# Substitutions in a minibinder against CheD

The target is the probable chemoreceptor glutamine deamidase CheD from unclassified Candidatus Omnitrophota.

Target sequence: MEVHEIHVGMADMKVARSPAILTSLGIGSCVGIVLYYPRLKIGGMAHIMLPDIEVVRNKSNRAKFANTAVPDLLREMEQMGAEKLMIKAKIMGGAHMFCFAKSSTVFNIGERNVEKVKQILQELRIKIVAEDTGGCYGRSLFFDLDTGLVRVRTIAHGEKIL

Starting binder sequence: MKGLTKKERKEVAEALVMQGYEMLQTLLALKEMAEMTNYSKKLKKLARKEFKEHEKIFRKLAKFVRKNFPEQEYYNKKLDRYEEMLQ

The predicted pose of the binder on its target:
């Protein structure tokens, strides 16, 4: 049986059932959120760019924002038969991609994204069971829906399995 | 770059373009922040300043890849797309 790879790019989200690998490459200040329902092996991945849809004028892409992408991801998984109480989350990303730059003041956009994602997951009462956030380097994610494991690859900082 | 094999040139170009994509995420976020309704004029001005400073670094990276890896057409096209997204 061939494993289906599904790409989740910047400001995008996807839901699927096993067998599938959800991938997101080169996450910088964005945050990759995975939700997993092990009983039916249903998973979702979002690659959010900004914390809050309410403060921008163009609201057409709900997958771009933490406070709309995360609830939408949950809703799509529930429509496939997932039960919220059994869904667990893992979050990765939120890096400061210009740590090396001389700059007088830095909005830490990555940190703000992580903070909002945690807030939304807490409000939805979804437990975060793994986290790999911050730092000054990008991450690529490979979420295997058969196992629920996320392989996190970096160029220079090794590889983790969450 | 001297001493790199054909495979190594592709791998280096890929890594640099990946770094560019990661930088792009912050640049696009700063651009959006400059227009946010709940930010003060001072914070919006700071977001524009940070964007300009970081954009220079990104453009130097793009220029370096085009100069040193011109045969890597796939990756140079990705950089063209990233620059278009910043406009």
């Amino acid at each position: 049986m061939e494993v289906h790879e599904i790409h989740v790019g910047m400001a995008d989200m996807k839901v699927a059932r096993s067998p599938a690998i959800l991938t997101s490459l080169g996450i910088g200040s964005c945050v990759g959120i995975v939700l997993y329902y092990p009983r039916l092996k249903i998973g979702g991945m979002a690659h959010i760019m900004l914390p809050d849809i309410e403060v921008v004028r163009n609201k057409s892409n709900r997958a771009k924002f933490a406070n709309t992408a995360v609830p939408d991801l949950l809703r799509e998984m529930e429509q496939m038969g997932a039960e919220k109480l059994m869904i667990k989350a893992k979050i990765m990303g939120g890096a400061h991609m210009f740590c090396f730059a001389k700059s007088s003041t830095v909005f830490n956009i990555g940190e703000r994204n992580v903070e909002k994602v945690k807030q939304i997951l807490q409000e939805l009462r979804i437990k975060i069971v793994a986290e790999d956030t911050g730092g000054c380097y990008g991450r690529s994610l490979f979420f295997d829906l058969d196992t629920g494991l996320v392989r996190v690859r970096t160029i220079a900082h090794g590889e983790k399995i969450l | 770059m001297k001493g790199l094999t054909k495979k190594e040139r592709k791998e280096v170009a890929e890594a640099l373009v990946m770094q560019g994509y990661e930088m792009l995420q912050t640049l696009l976020a700063l651009k959006e922040m400059a227009e946010m309704t709940n930010y003060s004029k001072k914070l919006k001005k700071l977001a524009r300043k940070e964007f300009k400073e970081h954009e220079k670094i990104f453009r130097k990276l793009a220029k370096f890849v085009r100069k040193n890896f011109p045969e890597q057409e796939y990756y140079n096209k990705k950089l063209d797309r990233y620059e278009e997204m910043l406009q």

All structures and binding outcomes here come from computation rather than measurement.

## L to F at position 30, H to F at position 54

Together, these substitutions in the binder are expected to lower affinity for the target sharply. In the starting design, our first baseline, L30 on helix 1 touches target I109, and H54 on helix 2 rests against target F98. The mutant has no reliable bound model, so contacts cannot explain the loss.

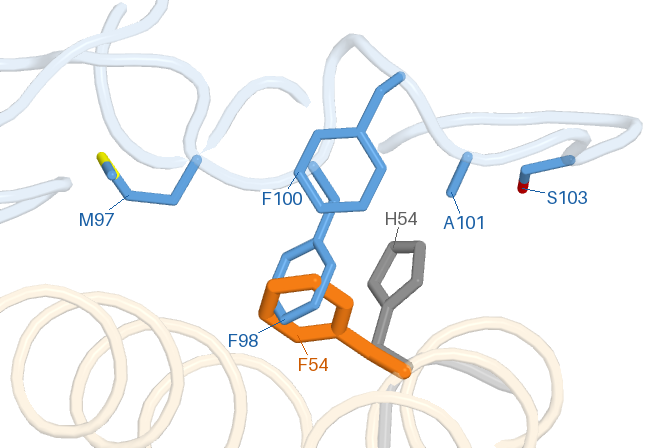
H to F at position 54, overlaid on the earlier pose near target M97, F98 and F100, with the old side chain gray, the new one orange and target residues blue. In every panel, a dashed line is a polar contact in that particular model; a bond that most other predictions lack is treated as absent in the text.

## A to F at position 29, N to W at position 38

With this pair on the binder, predicted affinity is greatly decreased relative to the baseline. A29 on helix 1 normally meets target I109, while N38 in the loop between the helices meets target V55. Either large ring might crowd its site, but the mutant's placement is too uncertain to tell.

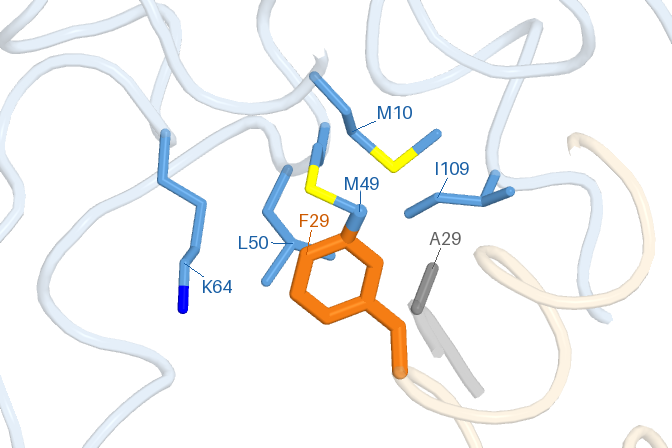
A to F at position 29, with target M49, L50 and I109.

## E to Q at position 22, M to A at position 36

For this mutant, predicted affinity rises far above the baseline. On helix 1, Q22 keeps the glutamate's contacts with target G26 and M97, and touches target G28 in place of G138. In the loop, A36 retains target V55 but gives up V56. Binder A29 and M33 also reach target L50, and binder N38 hydrogen bonds to the backbone of target E54.

A neutral amide may suit the target's glycine-rich loop better than a charge, though the shorter side chain at 36 could also help. Both substitutions enter the baseline.

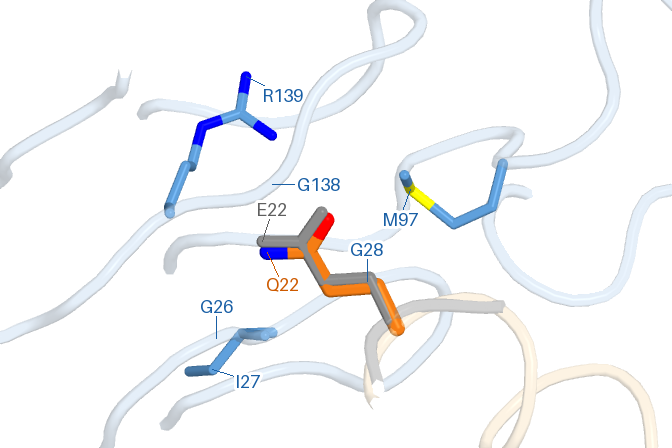
E to Q at position 22, with target G26, G28, M97 and G138.

## A to W at position 36, T to V at position 37

These two substitutions in the binder's loop are expected to raise affinity. W36 reaches target P51 as well as V55. V37 keeps the threonine's backbone hydrogen bond to target V55 and now also nestles against that residue. Elsewhere, binder Y39 gains a hydrogen bond to target R112 and binder E53 meets target S103, while the newly acquired contacts of binder M33 and N38 disappear.

More nonpolar surface plausibly suits this proline and valine patch. The pair is carried forward.

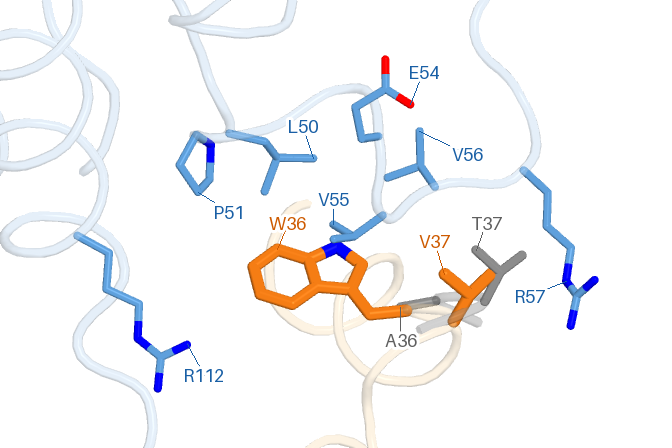
A to W at position 36 and T to V at position 37, with target P51 and V55.

## Q to H at position 22, Q to M at position 25

With both changes on helix 1, modelled affinity is far below the baseline, and no dependable bound structure emerges. In the baseline, Q22 touches target G26, G28, M97 and G138. Binder Q25 lies against target M10, I27 and C30 and hydrogen bonds to the target backbone at G26, G28 and C30. Methionine cannot reproduce those bonds, a likely cost, although the histidine may contribute.

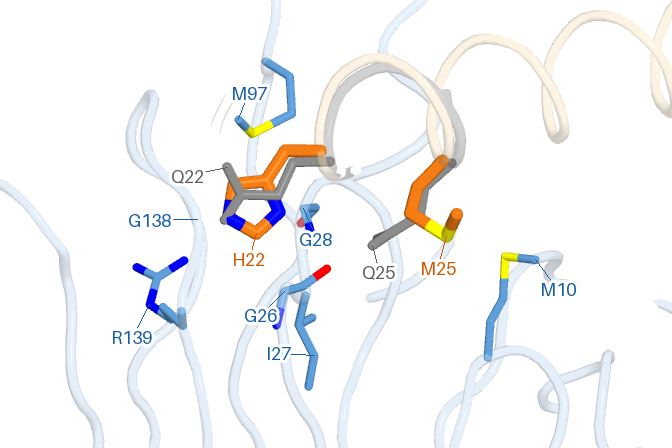
Q to H at position 22 and Q to M at position 25, with target M10, G26, I27 and G28.

## L to K at position 28, E to W at position 32

For this helix 1 mutant, predicted affinity falls steeply. K28 touches target M10 and M49 as the leucine does, but brings a charge to two greasy side chains. W32 keeps target L50 and exchanges a salt bridge with target K64 for contact with V56.

The binder's loop also suffers: W36 leaves target P51, and V37 loses its backbone bond to target V55. Either the charge or the bulk could be responsible.

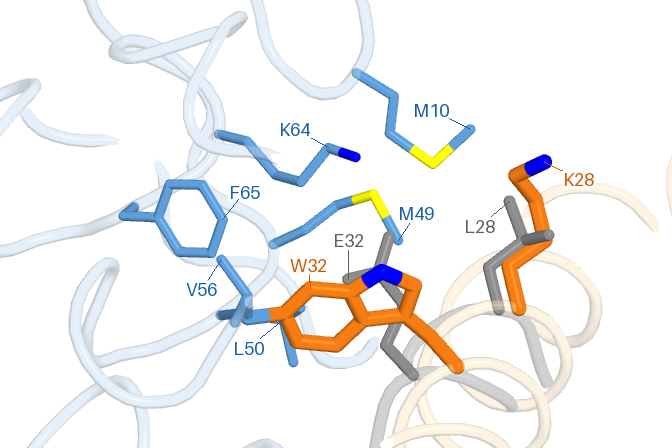
L to K at position 28 and E to W at position 32, with target M10, M49, L50 and K64.

## Q to E at position 22, A to V at position 47

This pair in the binder is expected to lower affinity substantially. The restored E22 leaves target G26, M97 and G138 and hydrogen bonds to the target backbone at G28, S29 and C30. Meanwhile, binder Q25 and Y21 lose their bonds to target C30 and M10, respectively. On helix 2, V47 touches target F107 just as alanine does.

Glutamate may be competing with binder Q25 for the same loop, though its effect cannot be separated from the valine's.

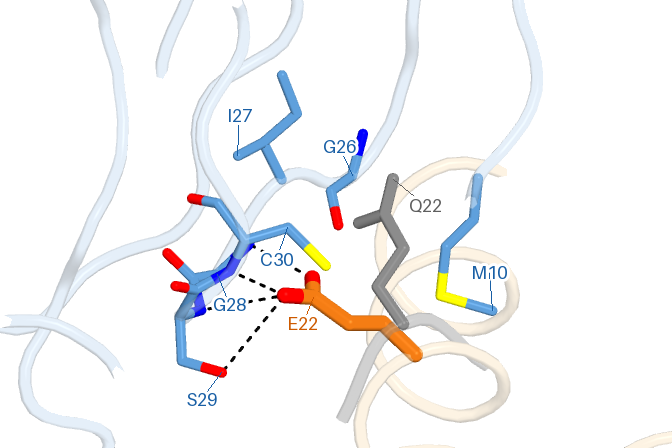
Q to E at position 22, with the old binder overlaid on the new pose near target G28, S29 and C30.

## A to G at position 15

With glycine here on helix 1, predicted affinity is decreased relative to the baseline. A15 only grazes target I155, and G15 has no consistent partner. Further along, binder Y21 loses its hydrogen bond to target M10, and binder M23 loses touch with target F100. Glycine tends to loosen helices, which could explain these distant effects.

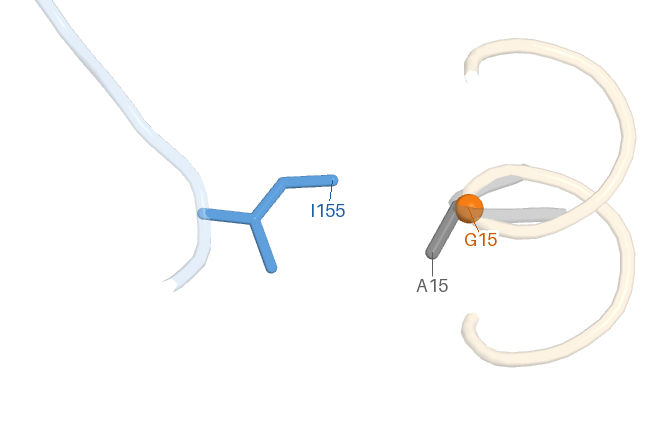
A to G at position 15, with target I155.

## Y to D at position 21, E to Q at position 32

For this helix 1 mutant, computed affinity falls a long way. The baseline's Y21 covers target M10 and G26 and hydrogen bonds to the M10 backbone, while its E32 touches target L50 and pairs with K64. A short, charged aspartate seems a poor stand-in for the ring, but without a trustworthy bound model the cause stays open.

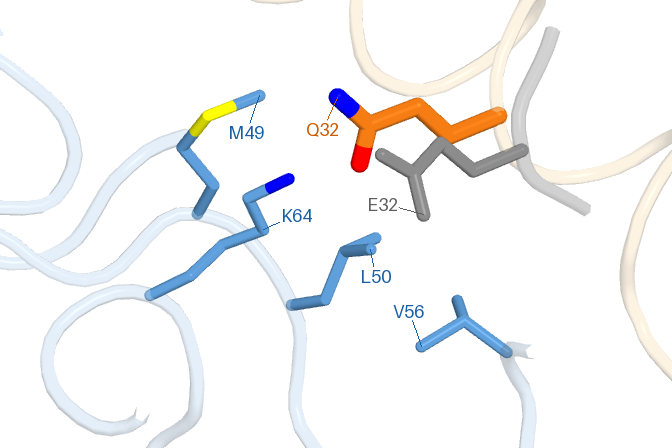
E to Q at position 32, with target L50 and K64.

## E to S at position 32

This single substitution in the binder is expected to raise affinity. S32 still touches target L50, but the salt bridge to target K64 is gone, so the contacts do not explain the gain. Perhaps the bridge never repays the cost of immobilizing and partly dehydrating a glutamate. S32 joins the baseline.

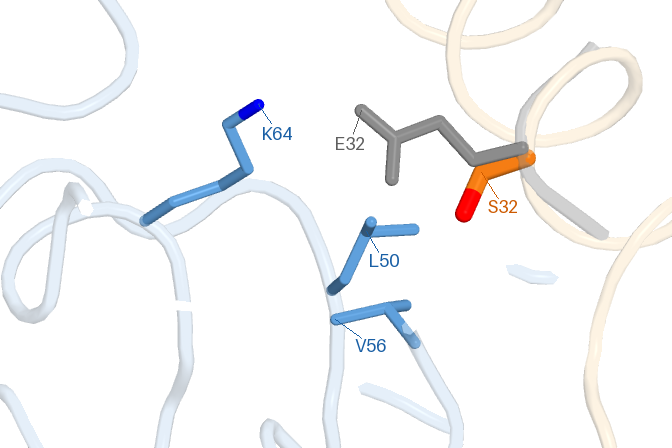
E to S at position 32, with target L50, V56 and K64.

## Q to M at position 19, Y to W at position 39

With these on the binder, predicted affinity roughly matches the baseline. Q19 on helix 1 only brushes target M97, and M19 makes no lasting contact. In the loop, W39 stays against target F107 but lacks the tyrosine's hydrogen bond to target R112. That bond may be dispensable, unless the two changes offset each other. Neither is kept.

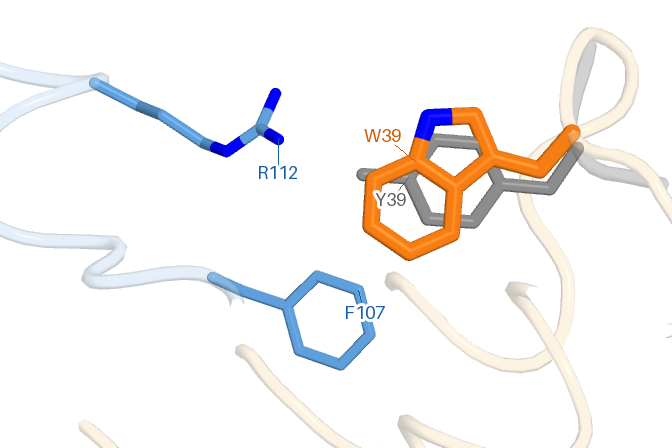
Y to W at position 39, with target F107 and R112.

## T to L at position 26

For this mutant, predicted affinity drops sharply. T26 on helix 1 hydrogen bonds to target S29 through both side chain and backbone, and leans on target F98. Leucine keeps only the F98 contact, and binder N38 also parts from target V55. The site appears to need a small hydroxyl-bearing residue more than extra hydrophobic bulk.

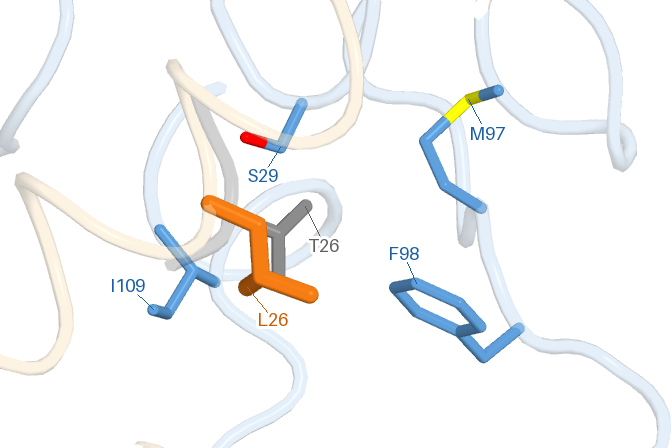
T to L at position 26, with target S29 and F98.

## Q to V at position 22, Y to F at position 39

These substitutions in the binder are expected to lower affinity greatly. V22 retains target G26, M97 and G138 but loses G28, while F39 keeps target F107 without bonding to R112. Binder Q25 and T26 each lose a hydrogen bond to target S29.

Since the earlier W39 mutant tolerates losing the R112 bond, suspicion leans toward the branched valine, though it is not tested alone.

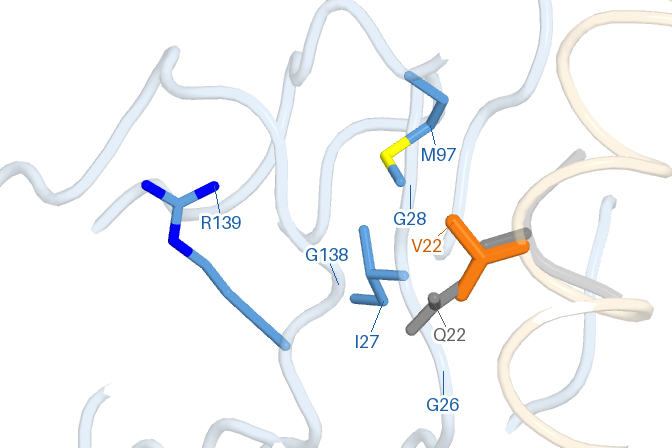
Q to V at position 22, with target G26, G28 and M97.

## V to K at position 37, L to F at position 46

With this pair on the binder, modelled affinity is much decreased. In the loop, K37 gives up the valine's packing and backbone bond with target V55 and sits near target K59, where like charges probably repel. On helix 2, F46 keeps the leucine's contact with target F107. However, binder Y39 loses that same partner and binder M33 loses target I109, so crowding may play a part too.

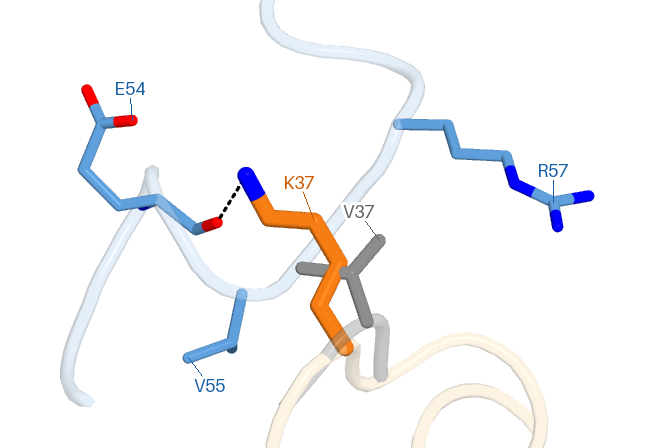
V to K at position 37, with target E54, V55 and R57.

## M to A at position 18, E to V at position 53

For this mutant, predicted affinity falls. M18 on helix 1 lies against target L25 and G26, and E53 on helix 2 hydrogen bonds to target S103. Neither shorter replacement holds on to the target, and binder L43 slips away from target F107. Lost reach at either site could account for the decline.

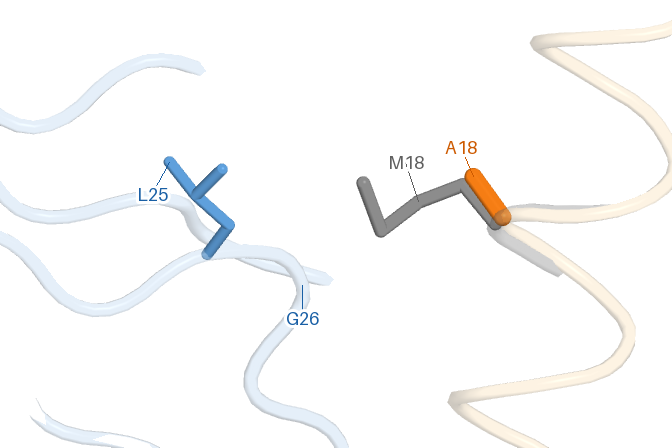
M to A at position 18, with target L25 and G26.

## H to I at position 54

This substitution on helix 2 is expected to lower affinity severely. I54 still touches target F98, but binder T26 loses both that ring and its backbone hydrogen bond to target S29, and binder M18 leaves target L25. Histidine's flat, polar ring may help seat the neighboring helix. That would also fit the earlier phenylalanine mutant, although it carries a second change.

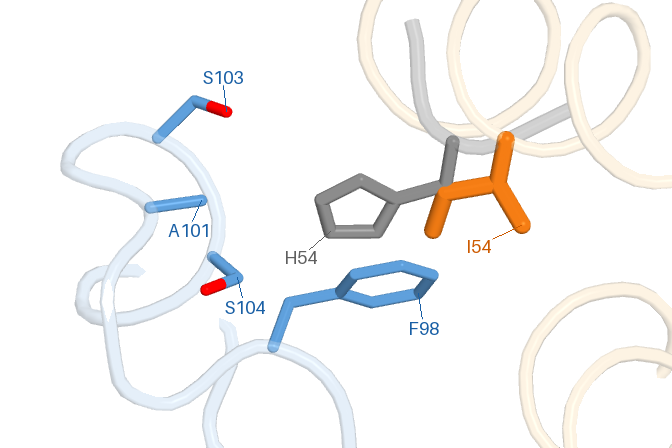
H to I at position 54, with target F98, A101 and S103.

## The overall best design

The best design carries E to Q at position 22, E to S at position 32, M to W at position 36 and T to V at position 37. It is predicted to bind far better than the start, with a confidently modelled interface.

Final binder sequence: MKGLTKKERKEVAEALVMQGYQMLQTLLALKSMAEWVNYSKKLKKLARKEFKEHEKIFRKLAKFVRKNFPEQEYYNKKLDRYEEMLQ

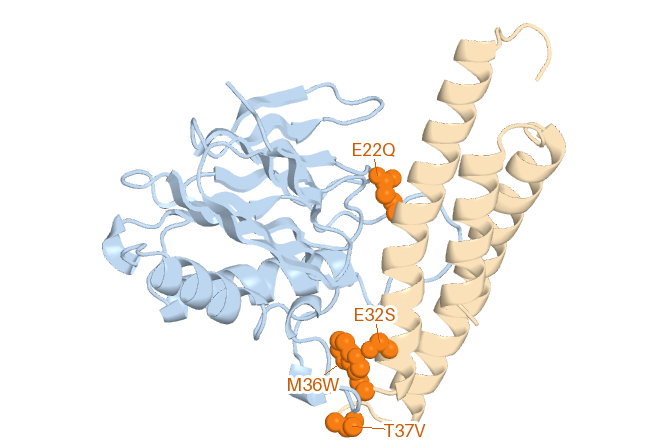
The whole final complex, with the target pale blue, the binder pale orange and side chains that differ from the start as orange spheres.

## What CheD wants from a binder

The predictions favor neutral polar side chains facing the target loop from G26 to C30: glutamines at binder positions 22 and 25 and threonine at 26. Around them, binder M18, Y21 and L28 cover target L25, M10 and M49, while binder H54 meets target F98.

Elsewhere, the models favor nonpolar packing, with binder W36 and V37 on the patch formed by target P51 and V55. Binder L30, M33, L43, L46, A47 and an aromatic residue at 39 surround target F107. At binder position 32, a small serine is preferred to a salt-bridging glutamate.

Single substitutions argue against glycine at binder position 15, leucine at 26 and isoleucine at 54. Paired ones suggest, less firmly, avoiding charges at 21, 22, 28 and 37, large rings at 29, 30 and 32, and loss of the amide at 25.